Scientist: The target is a Cupin 2 conserved barrel domain-containing protein from a BD1-7 clade bacterium.

Target sequence: MTHIDRFEDFAKLERMTGQKSQFRRKWVGWLVLASLFSIPASAAQLLQTTKTWEGNPIVYPKGTPEVTAVRIVIEEGKPLPYHCHPVPTLGYIVKGELEIETKSGDKNVVREGDAVVEVLNKMHSGIALKGPVEIVAFYVGQVGIPNTLHAGTADAAKYCSE

Starting minibinder: NYLTVEDLDAIIKTLEKFGKDAEGIIKEIKDFKKNAKGDKDALEFLYLLDFSLQQIAAKVTEEQFQEAKDLIDGVIEKVKKEKEKQ

Predicted starting complex, target first:
């Protein structure tokens, strides 16, 4: 009969409880050590904006979405030529320090840990102030529209201003 | 001008392996070849190519990207060395 041996089951539990007590003291010791090194997890907001860094409204494309993520490396002495983005471009600076400039003279310096919304529909260039600069860029794009257009091209004239 | 037609043709040949994804870059090189006696600085154009290549990195294989990047970087280094001899 499977139910008659409750007293021996309690005796087993008492011995296991004794070992559990030793095991619990070891686990409590580890938990105390872990809590000494615990840092509360929190979210930190890097950016919330309706405008690009130079102050223009952000406009999402209305066609079929096409998101592209790229890793860009900019070396000292290897400047980015003038170009534009016809679509919103979201950047995170992984490393280094980059100066961005528009032809109208707006300047922005972005550094490791910064999030930025890049110039939209206007020509801009960039140089590494402290290189290499590493950026993860997300183009919030649309099928059929290039994410990046270089100065002097017919497509740049269609989508971009100086 | 230290950037040669042979350099540009080698870059085009490599990029043609990428198919449609490199058509824009190839067009830029062909336009530069047609206007090579214009005002464009050779290093400035090579920096444009490097930036354009990085823009398509997600659309090509790692091997394709590295092959093109090594070739472009090699041409950049050659042109820099030739400018230093003046």
């Amino acid at each position: 009969m499977t139910h008659i041996d409750r007293f021996e089951d309690f005796a087993k539990l008492e011995r296991m409880t004794g070992q559990k007590s030793q095991f619990r003291r070891k686990w409590v010791g580890w938990l105390v050590l872990a809590s000494l090194f615990s840092i509360p997890a929190s979210a930190a907001q890097l950016l919330q904006t309706t405008k690009t860094w130079e102050g223009n409204p952000i406009v999402y494309p209305k066609g079929t979405p096409e998101v592209t993520a790229v890793r860009i490396v900019i070396e000292e002495g290897k400047p980015l030529p003038y170009h534009c983005h016809p679509v919103p471009t979201l950047g995170y600076i992984v490393k280094g320090e980059l100066e961005i400039e528009t032809k109208s003279g707006d300047k922005n310096v972005v550094r490791e840990g910064d999030a930025v919304v890049e110039v939209l529909n206007k020509m801009h260039s960039g140089i590494a102030l402290k290189g290499p600069v590493e950026i993860v860029a997300f183009y919030v794009g649309q099928v059929g529209i290039p994410n990046t257009l270089h100065a002097g091209t017919a497509d740049a004239a269609k989508y971009c201003s100086e | 001008n230290y950037l040669t037609v042979e350099d540009l043709d080698a870059i085009i040949k490599t990029l043609e392996k990428f198919g449609k994804d490199a058509e824009g870059i190839i067009k830029e090189i062909k336009d530069f070849k047609k206007n090579a006696k214009g005002d464009k600085d050779a290093l400035e154009f090579l920096y444009l190519l490097d930036f354009s290549l990085q823009q398509i990195a997600a659309k090509v294989t790692e091997e394709q990207f590295q092959e093109a990047k090594d070739l472009i970087d090699g041409v950049i280094e050659k042109v820099k060395k030739e400018k230093e001899k003046q």

Colleague: The structures and the effects on binding are all computed predictions, not measurements.

Scientist: The first step changes the binder by Glu28Arg, Gln54Phe and Ile76Met. Gln54 rests on target Ile72 and hydrogen-bonds to the target's Val73 backbone, while the others make only glancing contact. How would you describe the impact on binding?

Colleague: Strongly negative, most likely. No reliable bound arrangement emerges, so the starting design remains the baseline. Phenylalanine cannot make glutamine's side-chain hydrogen bond, which may contribute.

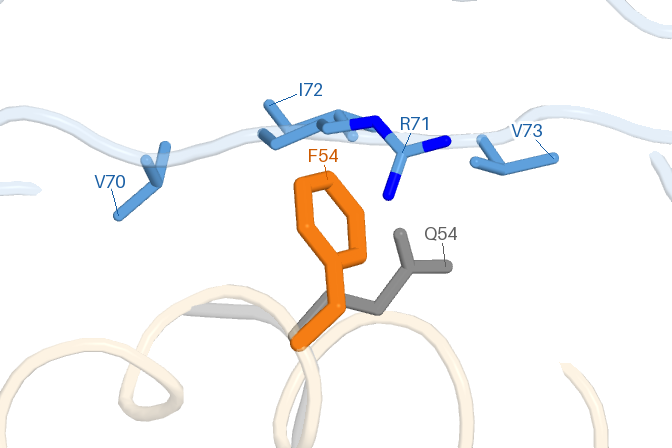
Gln54Phe is overlaid on the baseline pose, with the old side chain gray, the new one orange, and target Val70 through Val73 blue. These views use one predicted model apiece and draw its polar contacts as dashes; only those that persist from model to model count as bonds in the text.

Scientist: What do Glu28Val, Leu48Thr and Gln54Met do to binding? Glu28 grazes target His150, Leu48 lies against target Pro81 and His150, and Gln54 bonds to the target backbone.

Colleague: They weaken predicted binding sharply, leaving no dependable complex. Threonine may cover less surface than leucine, and methionine lacks glutamine's amide, but their effects can't be separated.

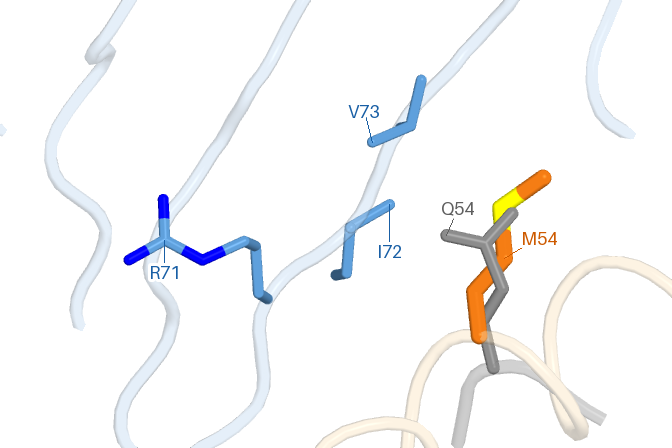
Gln54Met is shown beside target Arg71, Ile72 and Val73.

Scientist: Binder Gln55 hydrogen-bonds to target Tyr139 and Thr148, and Ile76 brushes target Lys78. Would ordering Gln55Ile with Ile76Tyr give me a better binder?

Colleague: No, a much worse one is predicted, with its placement uncertain. Isoleucine probably leaves those two target residues without their polar partner.

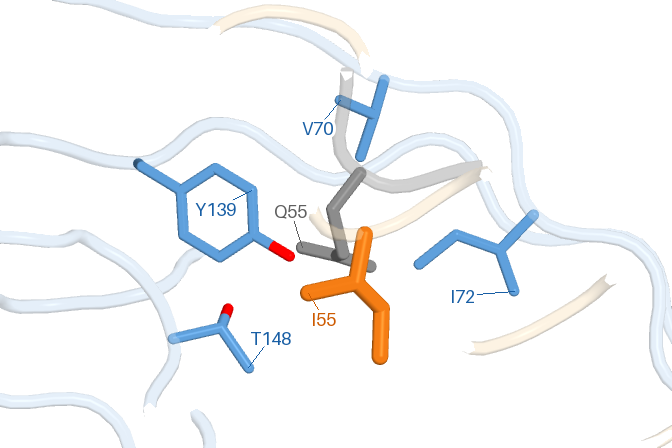
Gln55Ile appears with target Val70, Ile72, Tyr139 and Thr148.

Scientist: Rate Asp50Leu, Phe51Asp and Leu71Ile. Asp50 forms a salt bridge with target Lys78, and Phe51 nestles among target Ile72, Leu80, His83, Thr148 and His150. Binder Leu71 has no lasting contact.

Colleague: Very harmful, most likely. There is no trustworthy pose, but burying a carboxylate in that partly hydrophobic site should be costly, and leucine cannot keep the salt bridge.

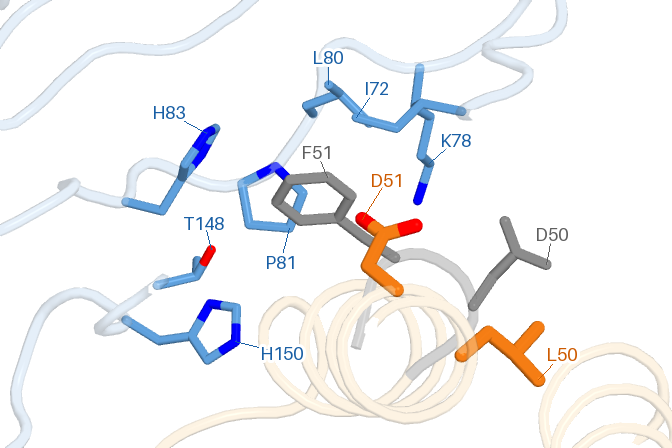
Phe51Asp and Asp50Leu are shown with target Ile72, Lys78, Leu80 and His83.

Scientist: How would you describe the impact of Leu48Lys, Asp50Glu and Gln55Lys? On the target, the leucine meets Pro81 and His150, the aspartate Lys78, and the glutamine Tyr139 and Thr148.

Colleague: Strongly negative, most likely, with no clear docking. The two lysines may have to shed water without finding compensating charges.

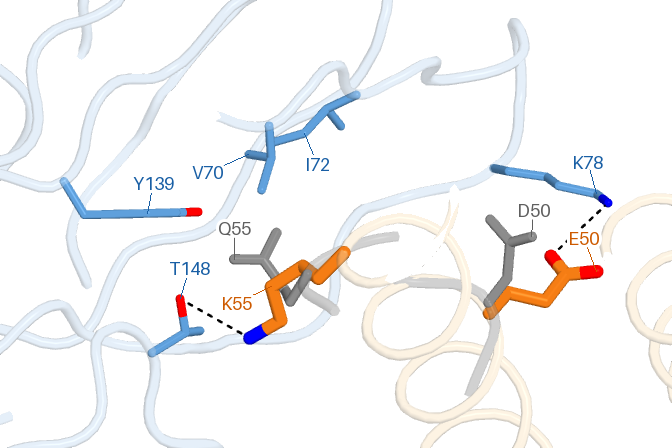
Gln55Lys and Asp50Glu appear with target Lys78, Tyr139 and Thr148.

Scientist: What do Glu28Pro, Leu48Gln and Phe51Leu do? All three original residues border target His150, with Leu48 also on target Pro81 and Phe51 on target Ile72 and Leu80.

Colleague: They greatly weaken modelled binding, and the pose becomes unreliable. Proline could disrupt the binder's second helix, while the other changes give up hydrophobic surface.

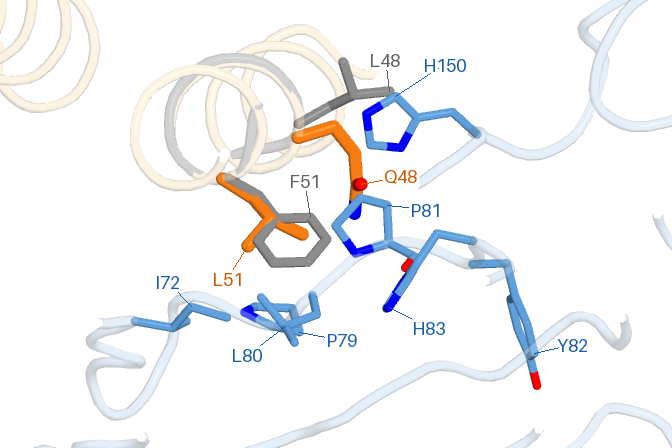
Phe51Leu and Leu48Gln are overlaid on the baseline pose near target Ile72, Leu80, Pro81 and His150.

Scientist: Binder Asp50 and Asp73 both pair with target Lys78, while Glu28 skims target His150. Would Glu28Ile, Asp50Glu and Asp73Ala give me a better binder?

Colleague: No, I'd expect a far worse one, as no convincing complex appears. Glutamate preserves the charge at 50, so losing the Asp73 salt bridge is a plausible cause.

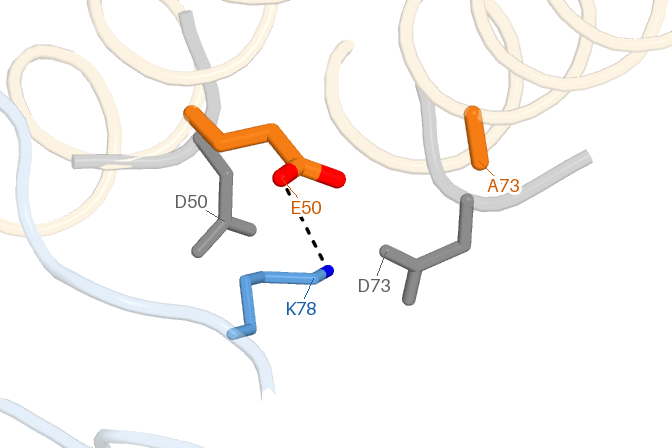
Asp50Glu and Asp73Ala are shown around target Lys78.

Scientist: Rate Tyr47Met, Gln55Tyr and Lys69Gln. Tyr47 hydrogen-bonds to the target's Gly77 backbone and leans on its Lys78 and Pro79. Gln55 bonds to target Tyr139 and Thr148, and binder Lys69 sits near the like-charged target Lys78.

Colleague: Very harmful, most likely, leaving the binder's position unresolved. Removing one ring and crowding in another may outweigh any relief from charge repulsion.

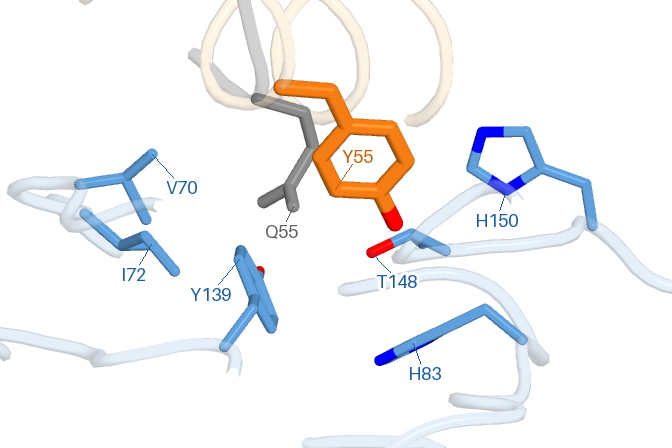
Gln55Tyr is overlaid on the baseline pose near target Ile72, His83, Tyr139 and Thr148.

Scientist: How would you describe the impact of Tyr47His with Asp50Tyr? Both original residues touch target Lys78, and Tyr47 also bonds to target Gly77.

Colleague: Negative, most likely. His47 still lies against target Lys78 and Pro79 but loses the backbone bond. Tyr50 touches that lysine and hydrogen-bonds to target Glu75, apparently too little to repay the lost bond and salt bridge.

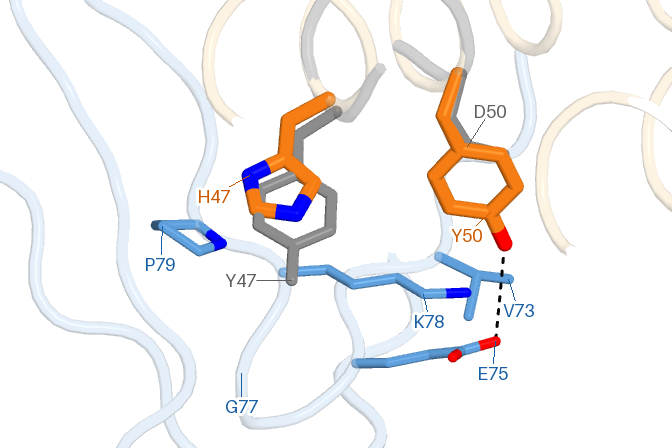
Tyr47His and Asp50Tyr appear with target Glu75, Gly77, Lys78 and Pro79.

Scientist: What do Glu28Asn and Tyr47Arg do? Glu28 just reaches target His150, and Tyr47 covers the target loop from Gly77 to Pro79.

Colleague: They weaken predicted binding severely, with no credible pose. Arginine may be repelled by target Lys78 and fit that loop less well than a ring.

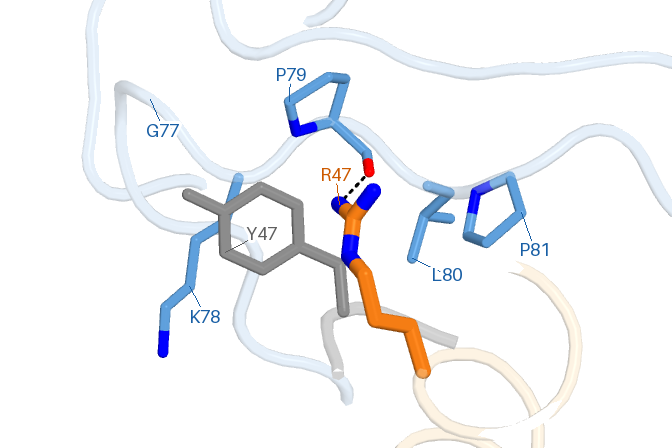
Tyr47Arg is shown beside target Gly77 through Pro81.

Scientist: Would ordering Tyr47Phe, Phe51Ile and Asp73Ala improve my binder? Tyr47 bonds to target Gly77, Phe51 sits against target Ile72 and Leu80, and Asp73 pairs with target Lys78.

Colleague: No, the prediction is far worse, and the docking is uncertain. A hydroxyl, an aromatic ring and a charge disappear together, and any of them could matter.

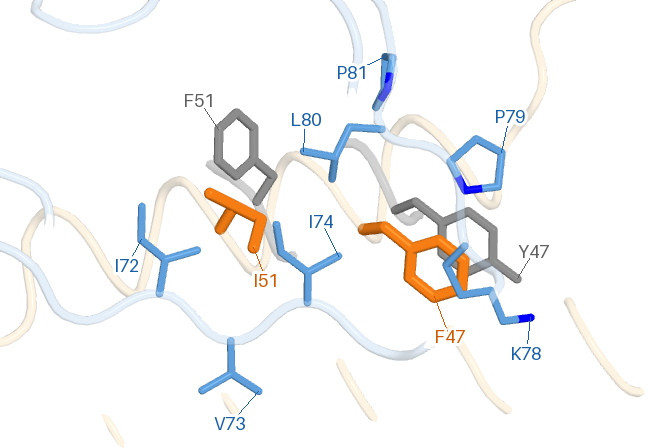
Phe51Ile and Tyr47Phe appear with target Ile72, Lys78, Pro79 and Leu80.

Scientist: Rate Leu48Tyr with Asp50Glu. Leu48 contacts target Pro81 and His150, and Asp50 pairs with target Lys78.

Colleague: Beneficial, most likely, and both enter the baseline. Tyr48 spreads over target Pro81, His83, Thr148, Leu149 and His150, hydrogen-bonding to the His150 backbone. Glu50 keeps the salt bridge. Binder Lys27, Glu28 and Glu44 gain contacts with target Asp155, His150 and Pro81 respectively, while binder Phe51 and Ser52 let go of His150. Tyrosine's reach and hydroxyl plausibly explain the gain, though that change isn't isolated.

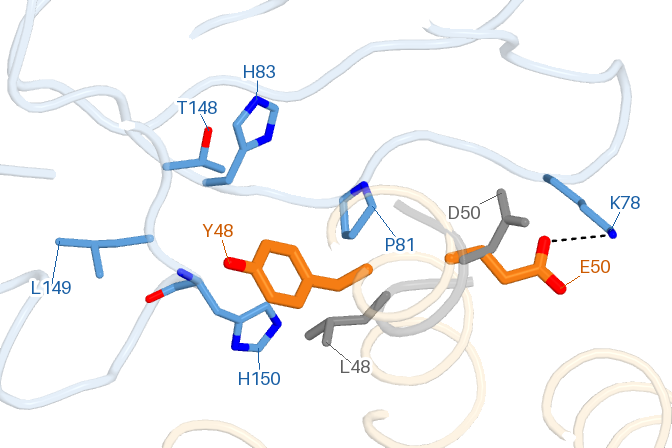
Leu48Tyr and Asp50Glu are shown with target Lys78, Pro81, His83 and His150.

Scientist: How would you describe the impact of Glu16Arg, Lys33Leu and Ser52Glu? None of these binder positions now touches the target consistently.

Colleague: Positive, most likely, so all three carry forward. The new residues make no steady contact either. Binder Tyr47 gains target Pro81, and binder Lys69 pairs with target Glu75, though that acid also nears binder Glu50. The bridge to target Asp155 and some contacts with target His150 disappear. These shifts don't clearly explain the gain.

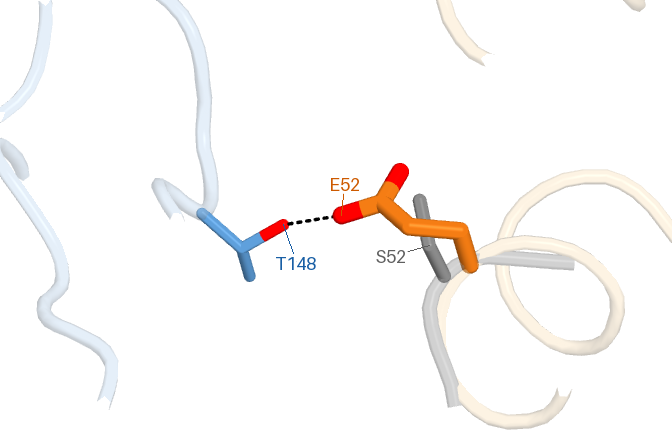
Ser52Glu appears with target Thr148.

Scientist: What do Tyr48Phe, Glu52Ser and Lys69Asp do? Tyr48 bonds to the target's His150 backbone, Glu52 has no regular partner, and Lys69 pairs with target Glu75.

Colleague: They weaken computed binding drastically, leaving no reliable complex. Phenylalanine lacks the bonding hydroxyl, and aspartate may repel target Glu75. Serine at 52 is less suspect, since earlier baselines contain it.

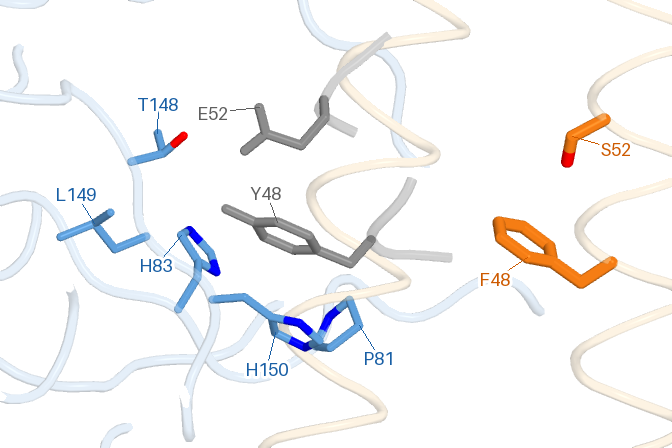
Tyr48Phe and Glu52Ser are overlaid on the baseline pose near target Pro81, His83, Thr148 and His150.

Scientist: Binder Glu50 pairs with target Lys78 but lies near target Glu75, and Gln55 bonds to target Tyr139. Would Glu50Leu with Gln55Asn give me a better binder?

Colleague: No, a worse one is predicted. Asn55 keeps its hold on Tyr139, but Leu50 scarcely reaches Lys78, and binder Tyr47 slips off target Pro81. The missing salt bridge seems the likeliest cost.

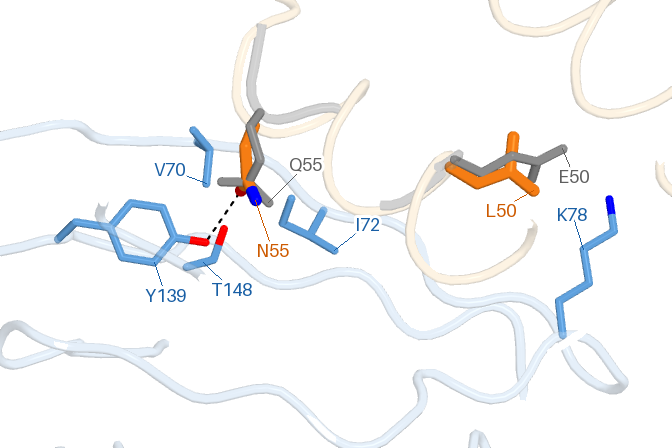
Gln55Asn and Glu50Leu are shown with target Lys78, Tyr139 and Thr148.

Scientist: Rate Glu28Leu, Asp31Glu and Leu71Ile, all at binder positions without steady target contacts in the baseline.

Colleague: Beneficial, most likely, and this becomes the baseline. Leu28 brushes target His150 and Thr153, Glu31 grazes that threonine, and Ile71 stays out of steady contact. Binder Glu44 gains a hydrogen bond to His150, so the benefit may be indirect.

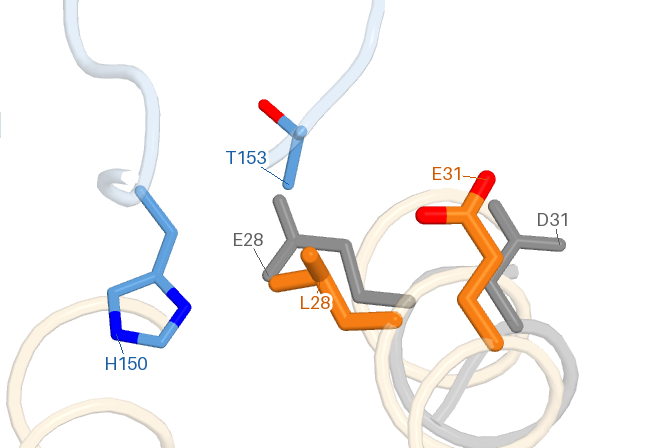
Glu28Leu and Asp31Glu appear with target His150 and Thr153.

Scientist: How would you describe the impact of Glu50Asn with Gln54Met? Glu50 pairs with target Lys78, and Gln54 contacts the target's Ile72 and Val73 backbone.

Colleague: Strongly negative, most likely, with no dependable pose. Asparagine gives up the charge, and methionine presumably forfeits the backbone hydrogen bond again.

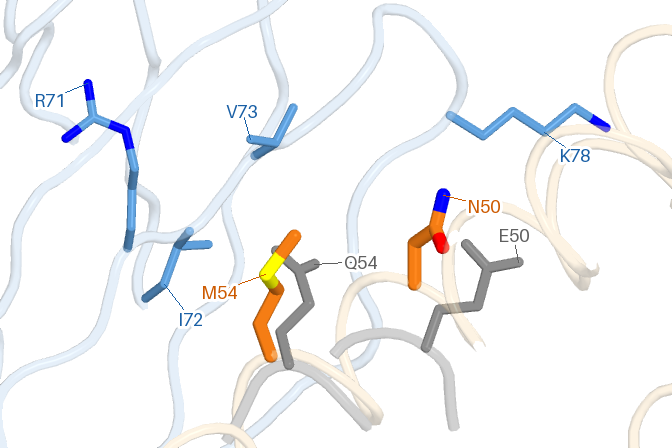
Gln54Met and Glu50Asn are shown with target Ile72, Val73 and Lys78.

Scientist: What do Asn35Lys, Val60Phe and Ala68Leu do? None of the original residues keeps contact with the target.

Colleague: They weaken predicted binding. Lys35 hydrogen-bonds to the target's Gly152 backbone and binder Gln54 settles against target Val73, but binder Glu44 and Tyr47 lose target His150 and Pro81 respectively. Added bulk at 60 and 68 might shift the helices, though the contacts don't establish that.

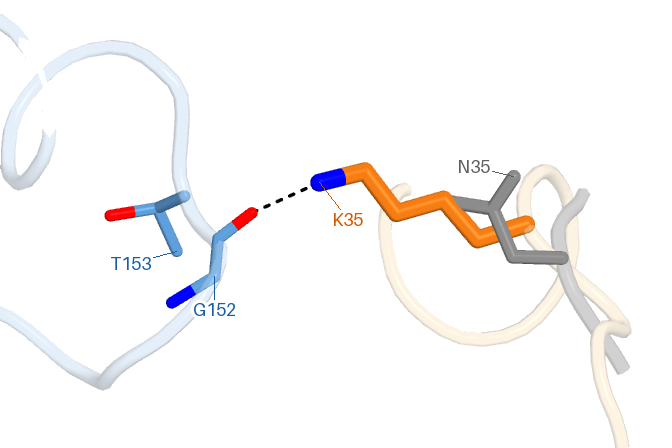
Asn35Lys appears with target Gly152 and Thr153.

Scientist: Which design is best overall?

Colleague: The one carrying Glu16Arg, Glu28Leu, Asp31Glu, Lys33Leu, Leu48Tyr, Asp50Glu, Ser52Glu and Leu71Ile. It is predicted to be far better than the start, with a confidently modelled interface.

Final sequence: NYLTVEDLDAIIKTLRKFGKDAEGIIKLIKEFLKNAKGDKDALEFLYYLEFELQQIAAKVTEEQFQEAKDIIDGVIEKVKKEKEKQ

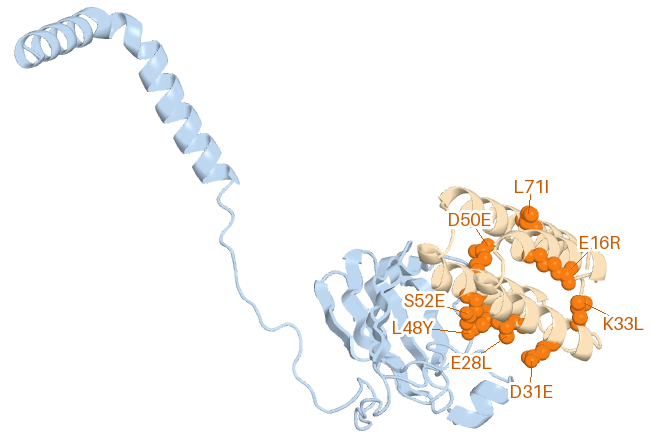
The final complex shows the target pale blue and the binder pale orange, with side chains that differ from the start as orange spheres.

Scientist: So what does this target want from a binder?

Colleague: The predictions favor an interface carried by the binder's third helix, with three aromatic residues. Tyr47 covers the target loop from Gly77 to Pro81, Tyr48 spans target Pro81, His83 and His150, and Phe51 sits among target Ile72, Leu80, His83 and Thr148. Both tyrosines also hydrogen-bond to the target backbone.

Around them, the predictions favor polar partners: Gln54 for the target's Val73 backbone, Gln55 for its Tyr139 and, in the final model, Glu44 for its His150 and Glu52 for its Thr148. Binder acids at 50 and 73 pair with target Lys78, and binder Lys69 with target Glu75.

They disfavor nonpolar residues at 54 or 55, positive charges at 47, 48 or 55, and losing the ring at 51, either tyrosine hydroxyl or the acids at 50 and 73. Because the changes come in groups, each of these preferences remains an inference.